# Reshaping a nanobody against sugar fermentation stimulation protein B

The target was sugar fermentation stimulation protein B from Gammaproteobacteria, or possibly one domain of it.

Target sequence: MSDVNSKGSQKKGQLSSTEKNWHRADIIAAIRKQGTTLSELSRQAGLHQRTLYNVLERPWSKAEKIVSDCIGVPVEEIWPERYKSQLMKEK

Starting nanobody (VHH): EVQLVESGGRLVRTGGSLRLSCAASGFISSLKIMGWFRQAPGKEREVVAAIRLKNGGTTHASFVKGRFTISRDNAKNTVYLQMNSLKPEDTAVYYCAATRTFIFAQEEAIDYWGQGTQVTVSS

Predicted starting complex, target first:
């Protein structure tokens, strides 16, 4: 019973995975579909070619924006869990 | 060489709408991202929105969430910025920008700039 059943499926049709970060494999694939790689993005941003990979492991606003620019998807859609509290307004 | 020609900036009332256009000409096949920056008086130039030319994916700055939409006319190599629900703080010179790389949010990475078009929002 893969769908489950019930609860989520039906309810409001609003069930979705918008509250979950994209899987790292999906992020990497989206970058490659643009014709580049995370290493190349790192170099284009003036960083060591391995540096941007850290964005897959932990929050990093600058790198998140670079990835967002590349694939054309907002950072809060790629990493909603990092932006769910939206503490960026604190300050 | 790539040339960007903007149009559409003008005076509008708060709550109004305006559409900016940017036509690209020249060796446009080298471009990866096009979009818009703005510079309000006394402030630094900031990114507003960008569109990926290969697949049409878009990004928008958080301060314009839901009010501005970037789009593209595939046939004419023209990018638009539809601005709705305008506020006085949107008053700025708006610049079209384009890059040959996949980096857009850094002003230093921009390869081509338009001349700028003034948008003024009055109360």
């Amino acid at each position: 019973m893969s769908d489950v059943n019930s609860k989520g499926s039906q309810k409001k049709g609003q069930l979705s995975s918008t509250e979950k970060n994209w899987h790292r494999a999906d992020i990497i694939a989206a970058i490659r579909k643009q014709g580049t790689t995370l290493s190349e993005l790192s170099r284009q941003a003036g960083l060591h070619q391995r540096t941007l990979y850290n964005v897959l492991e932990r929050p990093w606003s600058k790198a998140e924006k670079i990835v967002s620019d590349c694939i054309g998807v907002p950072v809060e859609e790629i990493w909603p869990e990092r932006y769910k509290s939206q503490l960026m307004k604190e300050k | 060489e790539v040339q960007l020609v903007e149009s559409g900036g003008r005076l509008v009332r708060t709550g109004g709408s305006l559409r900016l256009s940017c036509a690209a000409s020249g060796f446009i096949s080298s471009l990866k991202i096009m979009g818009w920056f703005r510079q309000a008086p006394g402030k630094e130039r900031e990114v507003v929105a960008a569109i990926r030319l290969k697949n049409g994916g878009t990004t928008h700055a958080s301060f314009v969430k839901g009010r501005f939409t970037i789009s593209r006319d595939n046939a004419k190599n023209t990018v638009y910025l539809q601005m709705n629900s305008l506020k006085p703080e949107d008053t700025a010179v708006y610049y079209c920008a384009a890059t040959r790389t996949f980096i857009f949010a850094q002003e230093e990475a921009i390869d081509y700039w338009g001349q700028g078009t003034q948008v003024t929002v009055s109360s």

The site was largely helical, taking in target Q34, L41, Q44, K65, D69 and C70, with T36, G72 and V73 in loops. The binder approached it mainly through its CDR2 and CDR3 loops. Residues are numbered sequentially along each chain, not by an antibody scheme.

All structures and effects came from computation, not from experiment. Each variant was built on the running best and compared with it.

## CDR3 and CDR1 along target K62 to D69

The first swap, A105S in the binder's CDR3, was expected to improve binding. Alanine had rested against target K65 and hydrogen-bonded through its backbone to target D69. Serine gave up the K65 contact but kept the backbone bond and added another to D69. A small hydroxyl suits a nearby carboxylate, which probably explained the gain, and S105 was carried forward.

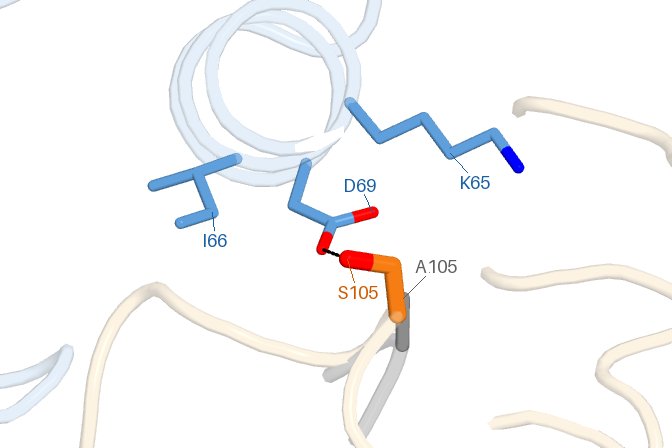
A105S beside target K65, I66 and D69, with the old side chain gray, the new one orange and target residues blue. The close-ups each come from a single predicted structure, whose polar contacts are dashed; the description keeps to bonds found in a majority of the models.

Under I33N in CDR1, the predicted affinity moved downward. Isoleucine had lain against target D69, whereas the asparagine variant could not be placed reliably on the target. Losing a nonpolar side chain may have unsettled the fit, and the swap was dropped.

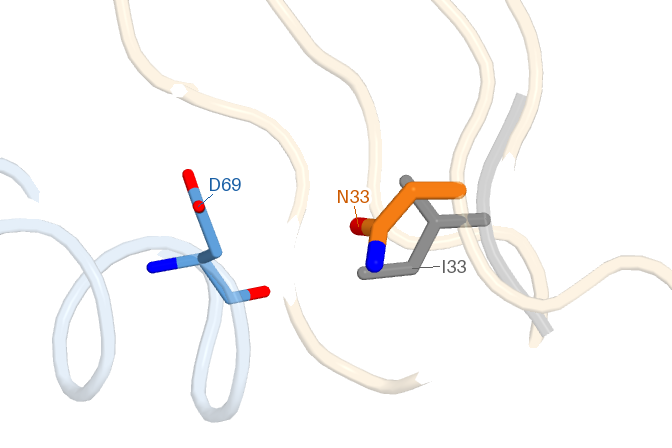
I33N shown with target D69.

Scoring of I33F, at the same position, placed its predicted binding below the running best. Again no dependable arrangement emerged. Since both a polar amide and a larger nonpolar ring fell short, isoleucine's size and shape seemed to matter beside target D69, and it stayed.

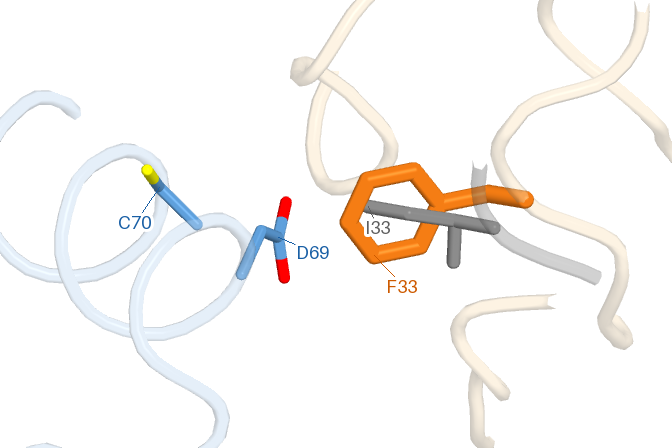
I33F shown with target D69 and C70.

The Q106L variant was predicted to bind the target better. This CDR3 glutamine had only grazed target K62 and I66, while leucine settled against both. Isoleucine and the carbon stem of lysine offer a nonpolar surface, which leucine probably matched better than an amide did. L106 joined S105 in the running best.

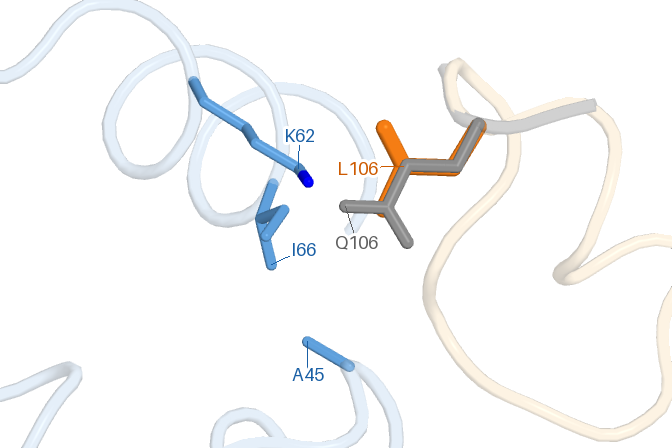
Q106L near target A45, K62 and I66.

## CDR2 and the edges of the site

R52L in CDR2 was expected to weaken binding. Arginine had touched target D69 and G72, forming a salt bridge with D69 and a hydrogen bond to its backbone. Leucine instead leaned on target C70, I71 and G72. Elsewhere, binder F104 gained contact with D69, but binder F102 lost its backbone bond to target Q44. The new packing apparently did not repay the lost polar bonds, so R52 remained.

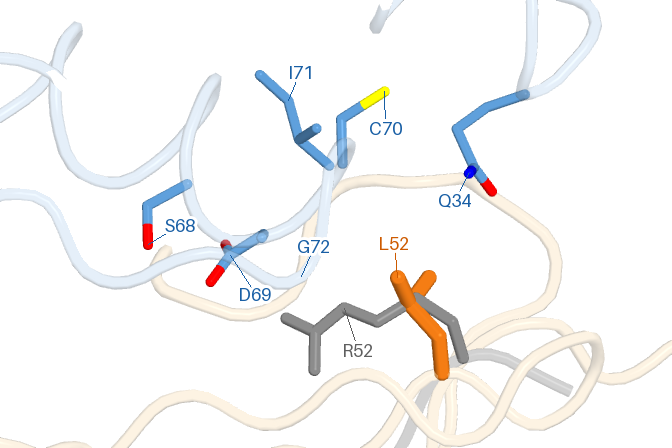
R52L among target D69, C70, I71 and G72.

Under N55T in CDR2 together with L106W in CDR3, the modelled affinity fell sharply. Binder N55 had brushed target Q34, and L106 had fitted against target K62 and I66, but the variant found no trustworthy position. Tryptophan may have been too bulky for that patch, although neither swap was tested alone. Both were discarded.

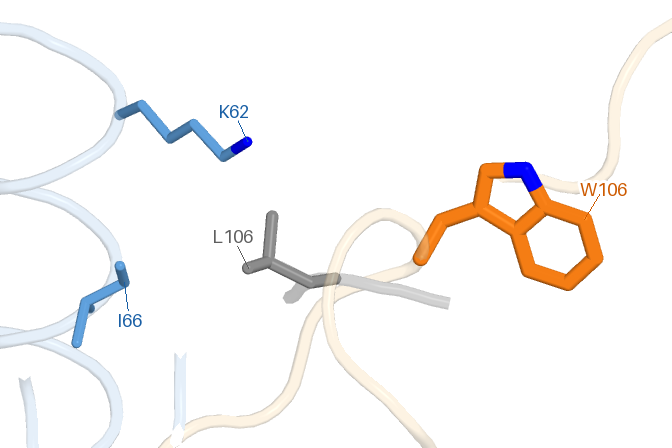
L106W with target K62 and I66, the variant laid onto the earlier design's pose.

## CDR3 across target Q44, D69 and C70

Scoring of F102D put its predicted binding far below the running best. The binder's phenylalanine had nestled among target Q34, T36, L41 and C70, while its backbone bonded to Q44 and to the backbone of C70. With aspartate, the complex became uncertain. A short, charged side chain probably could not replace a ring in this partly nonpolar pocket, and F102 was kept.

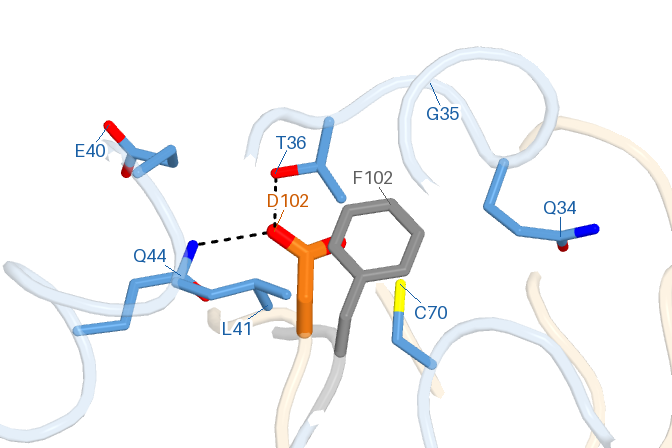
F102D among target Q34, T36, L41, Q44 and C70.

The variant combining N55Q and F104R was computed to bind much worse. Beforehand, binder N55 had scarcely reached target Q34, and F104 had bonded through its backbone to target D69. Afterwards there was no reliable placement to inspect. A backbone bond does not itself require phenylalanine, so the contacts left the loss unexplained. Neither swap was retained.

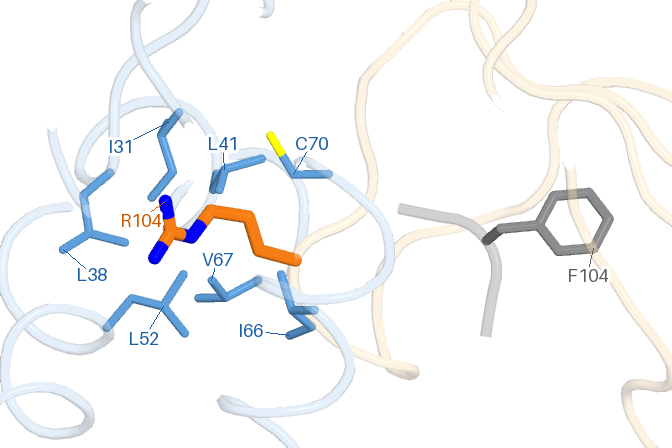
F104R with target L41, I66, V67 and C70, the variant superimposed on the earlier design's pose.

T101K was expected to weaken binding greatly. The binder's threonine had sat against target Q44, and with lysine the binding arrangement was no longer clear. A long, positively charged side chain may have been hard to accommodate where a compact one had fitted. The running best stood.

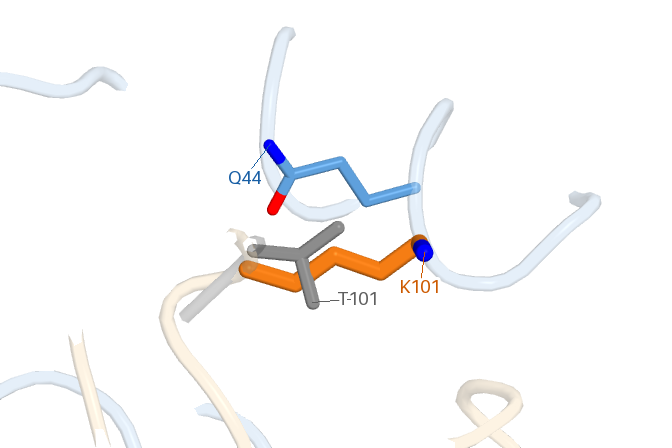
T101K with target Q44, the variant overlaid on the earlier design's pose.

Under the paired swaps F104L and L106I, the predicted affinity declined. Binder position 104 kept its backbone bond to target D69, position 106 still met target K62 and I66, and binder R52 gained a bond to the backbone of target S68. These contacts did not account for the decline, though subtler differences in shape might have. The pair was set aside.

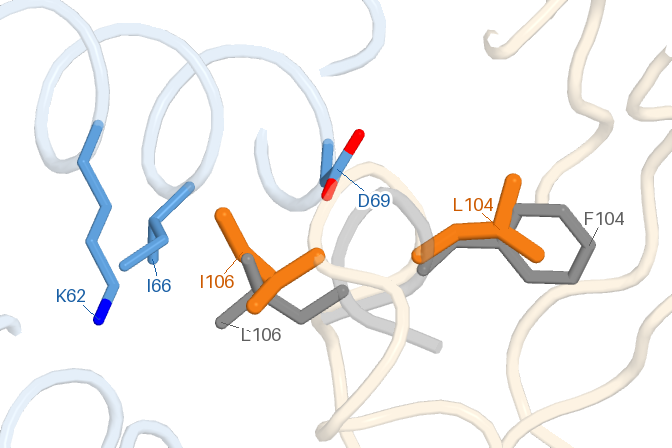
F104L and L106I beside target K62, I66 and D69.

Scoring of F102K left its expected binding far beneath the running best. The ring's contacts with target Q34, T36, L41 and C70 gave way to an unresolved interface, and the swap was rejected. Both charges had now fared badly at binder position 102, suggesting that the pocket needed a nonpolar occupant.

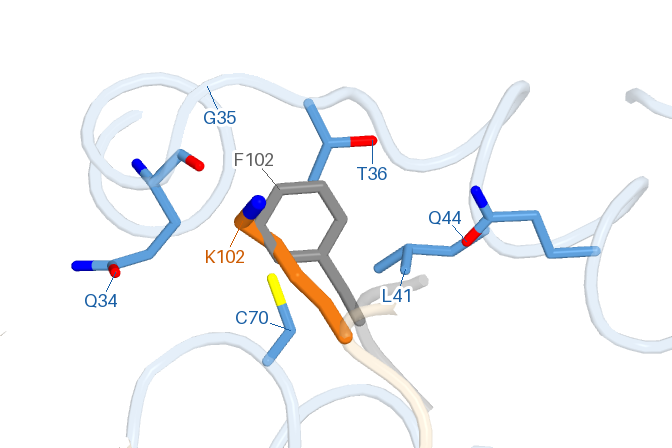
F102K among target Q34, T36, L41, Q44 and C70.

## CDR2 and CDR3 around target Q34

The variant carrying N55Y and E107L was predicted to bind better. Where the CDR2 asparagine had skimmed target Q34, tyrosine lay against it and hydrogen-bonded to the backbone of target K33. Position 107 in CDR3 made no lasting target contact as either glutamate or leucine. Tyrosine's longer reach offered a plausible explanation, but the two effects could not be separated. Both swaps were carried forward.

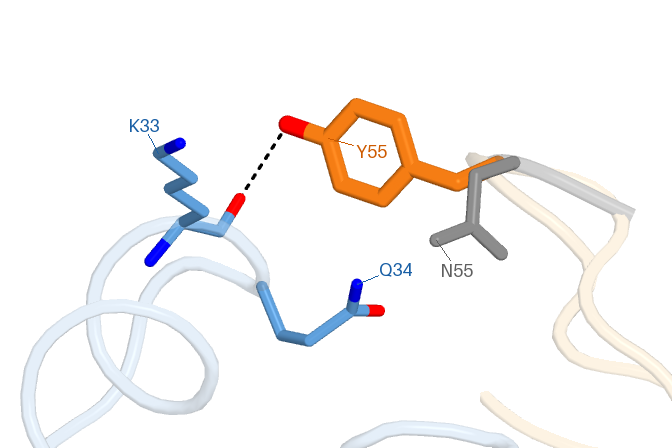
N55Y beside target K33 and Q34.

F102L combined with S105A was expected to weaken binding substantially. Binder L102 still touched target Q34, T36 and C70 and kept the backbone bond with C70, but lost the L41 contact and the bond to Q44. Binder A105 regained target K65 while giving up serine's extra bond to D69. Either set of losses could have contributed, and the pair was not adopted.

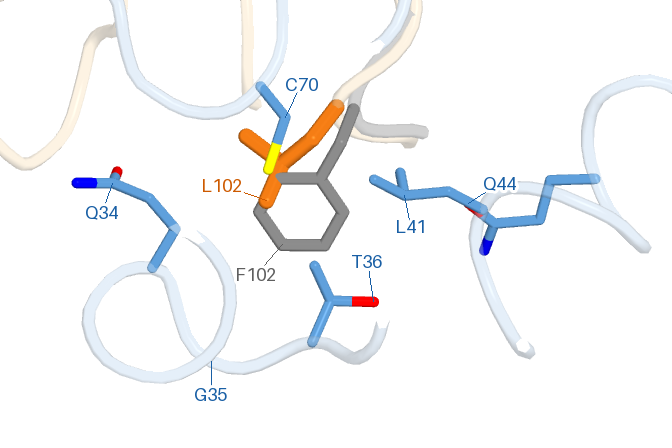
F102L among target Q34, T36, L41, Q44 and C70.

Under R52Q, the computed affinity moved downward. In the running best, this arginine had bonded to the backbones of target S68 and D69 and touched D69 and G72. Glutamine bonded to target Q34 instead, while binder F104 picked up contact with D69. Like leucine earlier, it seemed unable to replace arginine's long reach and multiple hydrogen-bond donors, so R52 stayed.

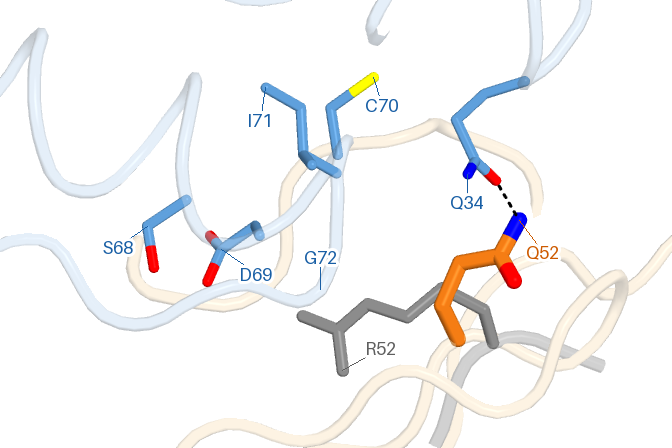
R52Q with target Q34, S68, D69 and G72.

Scoring of T101I together with F102L placed predicted binding above the running best. Binder I101 met target Q44 as threonine had. L102 again held target Q34, T36 and C70 while losing L41 and the Q44 bond, and binder Y55 lost its bond to target K33. The contacts therefore did not explain the gain. The contrast with the earlier F102L pair suggested that adding I101, keeping S105, or both had mattered, but leucine's own effect remained unknown. Both swaps were kept.

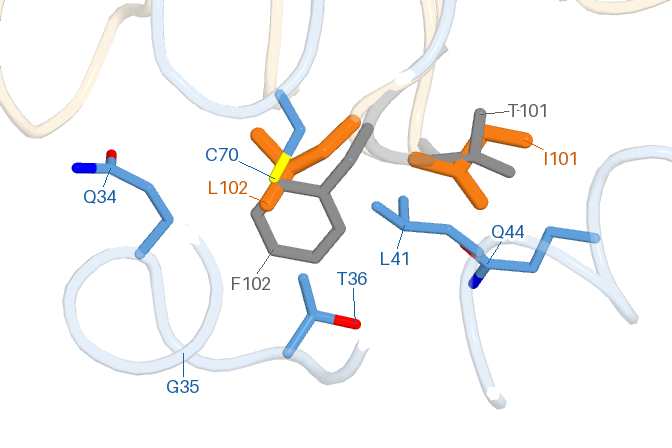
T101I and F102L near target Q34, T36, L41, Q44 and C70.

The variant with Y55H and I101L was modelled as binding far worse. The binder's smaller histidine hardly reached target Q34, against which tyrosine had rested, while leucine still contacted target Q44. Reduced packing at position 55 or altered branching at position 101 might have been responsible. Neither swap was carried forward.

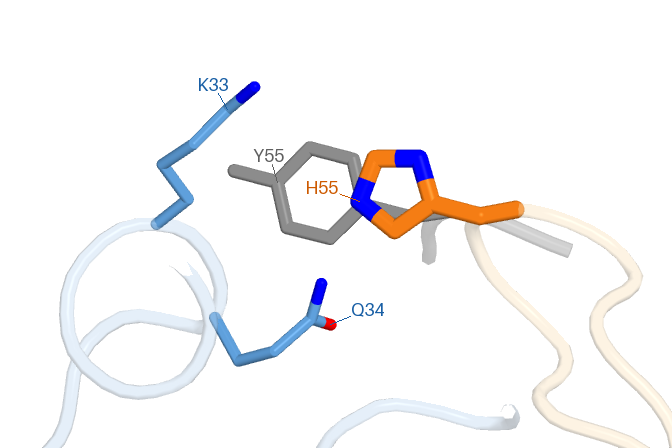
Y55H beside target K33 and Q34.

## The interface as a whole

The overall best design carried N55Y, T101I, F102L, A105S, Q106L and E107L. It was predicted to bind far better than the starting nanobody, and its interface was modelled with confidence.

Final sequence: EVQLVESGGRLVRTGGSLRLSCAASGFISSLKIMGWFRQAPGKEREVVAAIRLKYGGTTHASFVKGRFTISRDNAKNTVYLQMNSLKPEDTAVYYCAATRILIFSLLEAIDYWGQGTQVTVSS

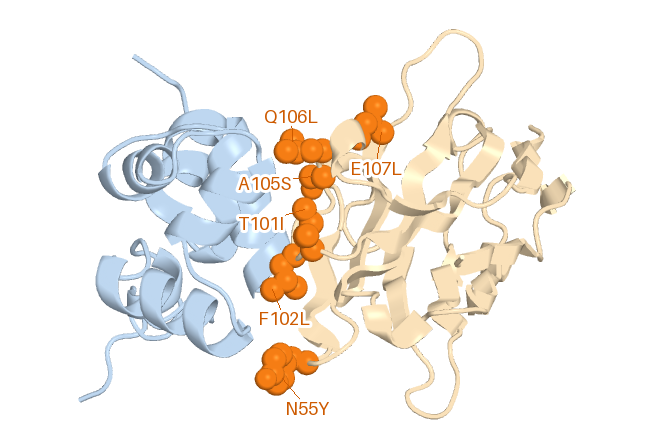
The whole final complex, with the target pale blue, the binder pale orange and side chains that differ from the start as orange spheres.

The predictions favored a mostly nonpolar CDR3 held by a few hydrogen bonds. Binder I101 lay against target Q44, I103 spanned target L41, Q44, A45 and I66, and L106 covered target K62 and I66. Binder position 102 accommodated phenylalanine or, alongside I101 and S105, leucine, with a backbone bond to target C70. Target D69 was the polar anchor, taking backbone bonds from binder F104 and S105 and a further bond from the small serine side chain.

Outside CDR3, the predictions favored isoleucine at binder position 33 and arginine at 52, although arginine's bonds shifted between models and only its contact with target G72 remained at the end. Binder T59, never varied, rested on target G72 and V73. Tyrosine at binder position 55 reached target Q34, though its benefit was seen only together with L107.

The models argued against charge at binder position 102, lysine at 101, and the replacements tried for I33 and R52. Tryptophan or isoleucine at 106, arginine or leucine at 104, and smaller residues at 55 also warranted caution, but were judged only in pairs. The clearest predicted gains came from a small hydroxyl beside target D69 and a leucine against target K62 and I66.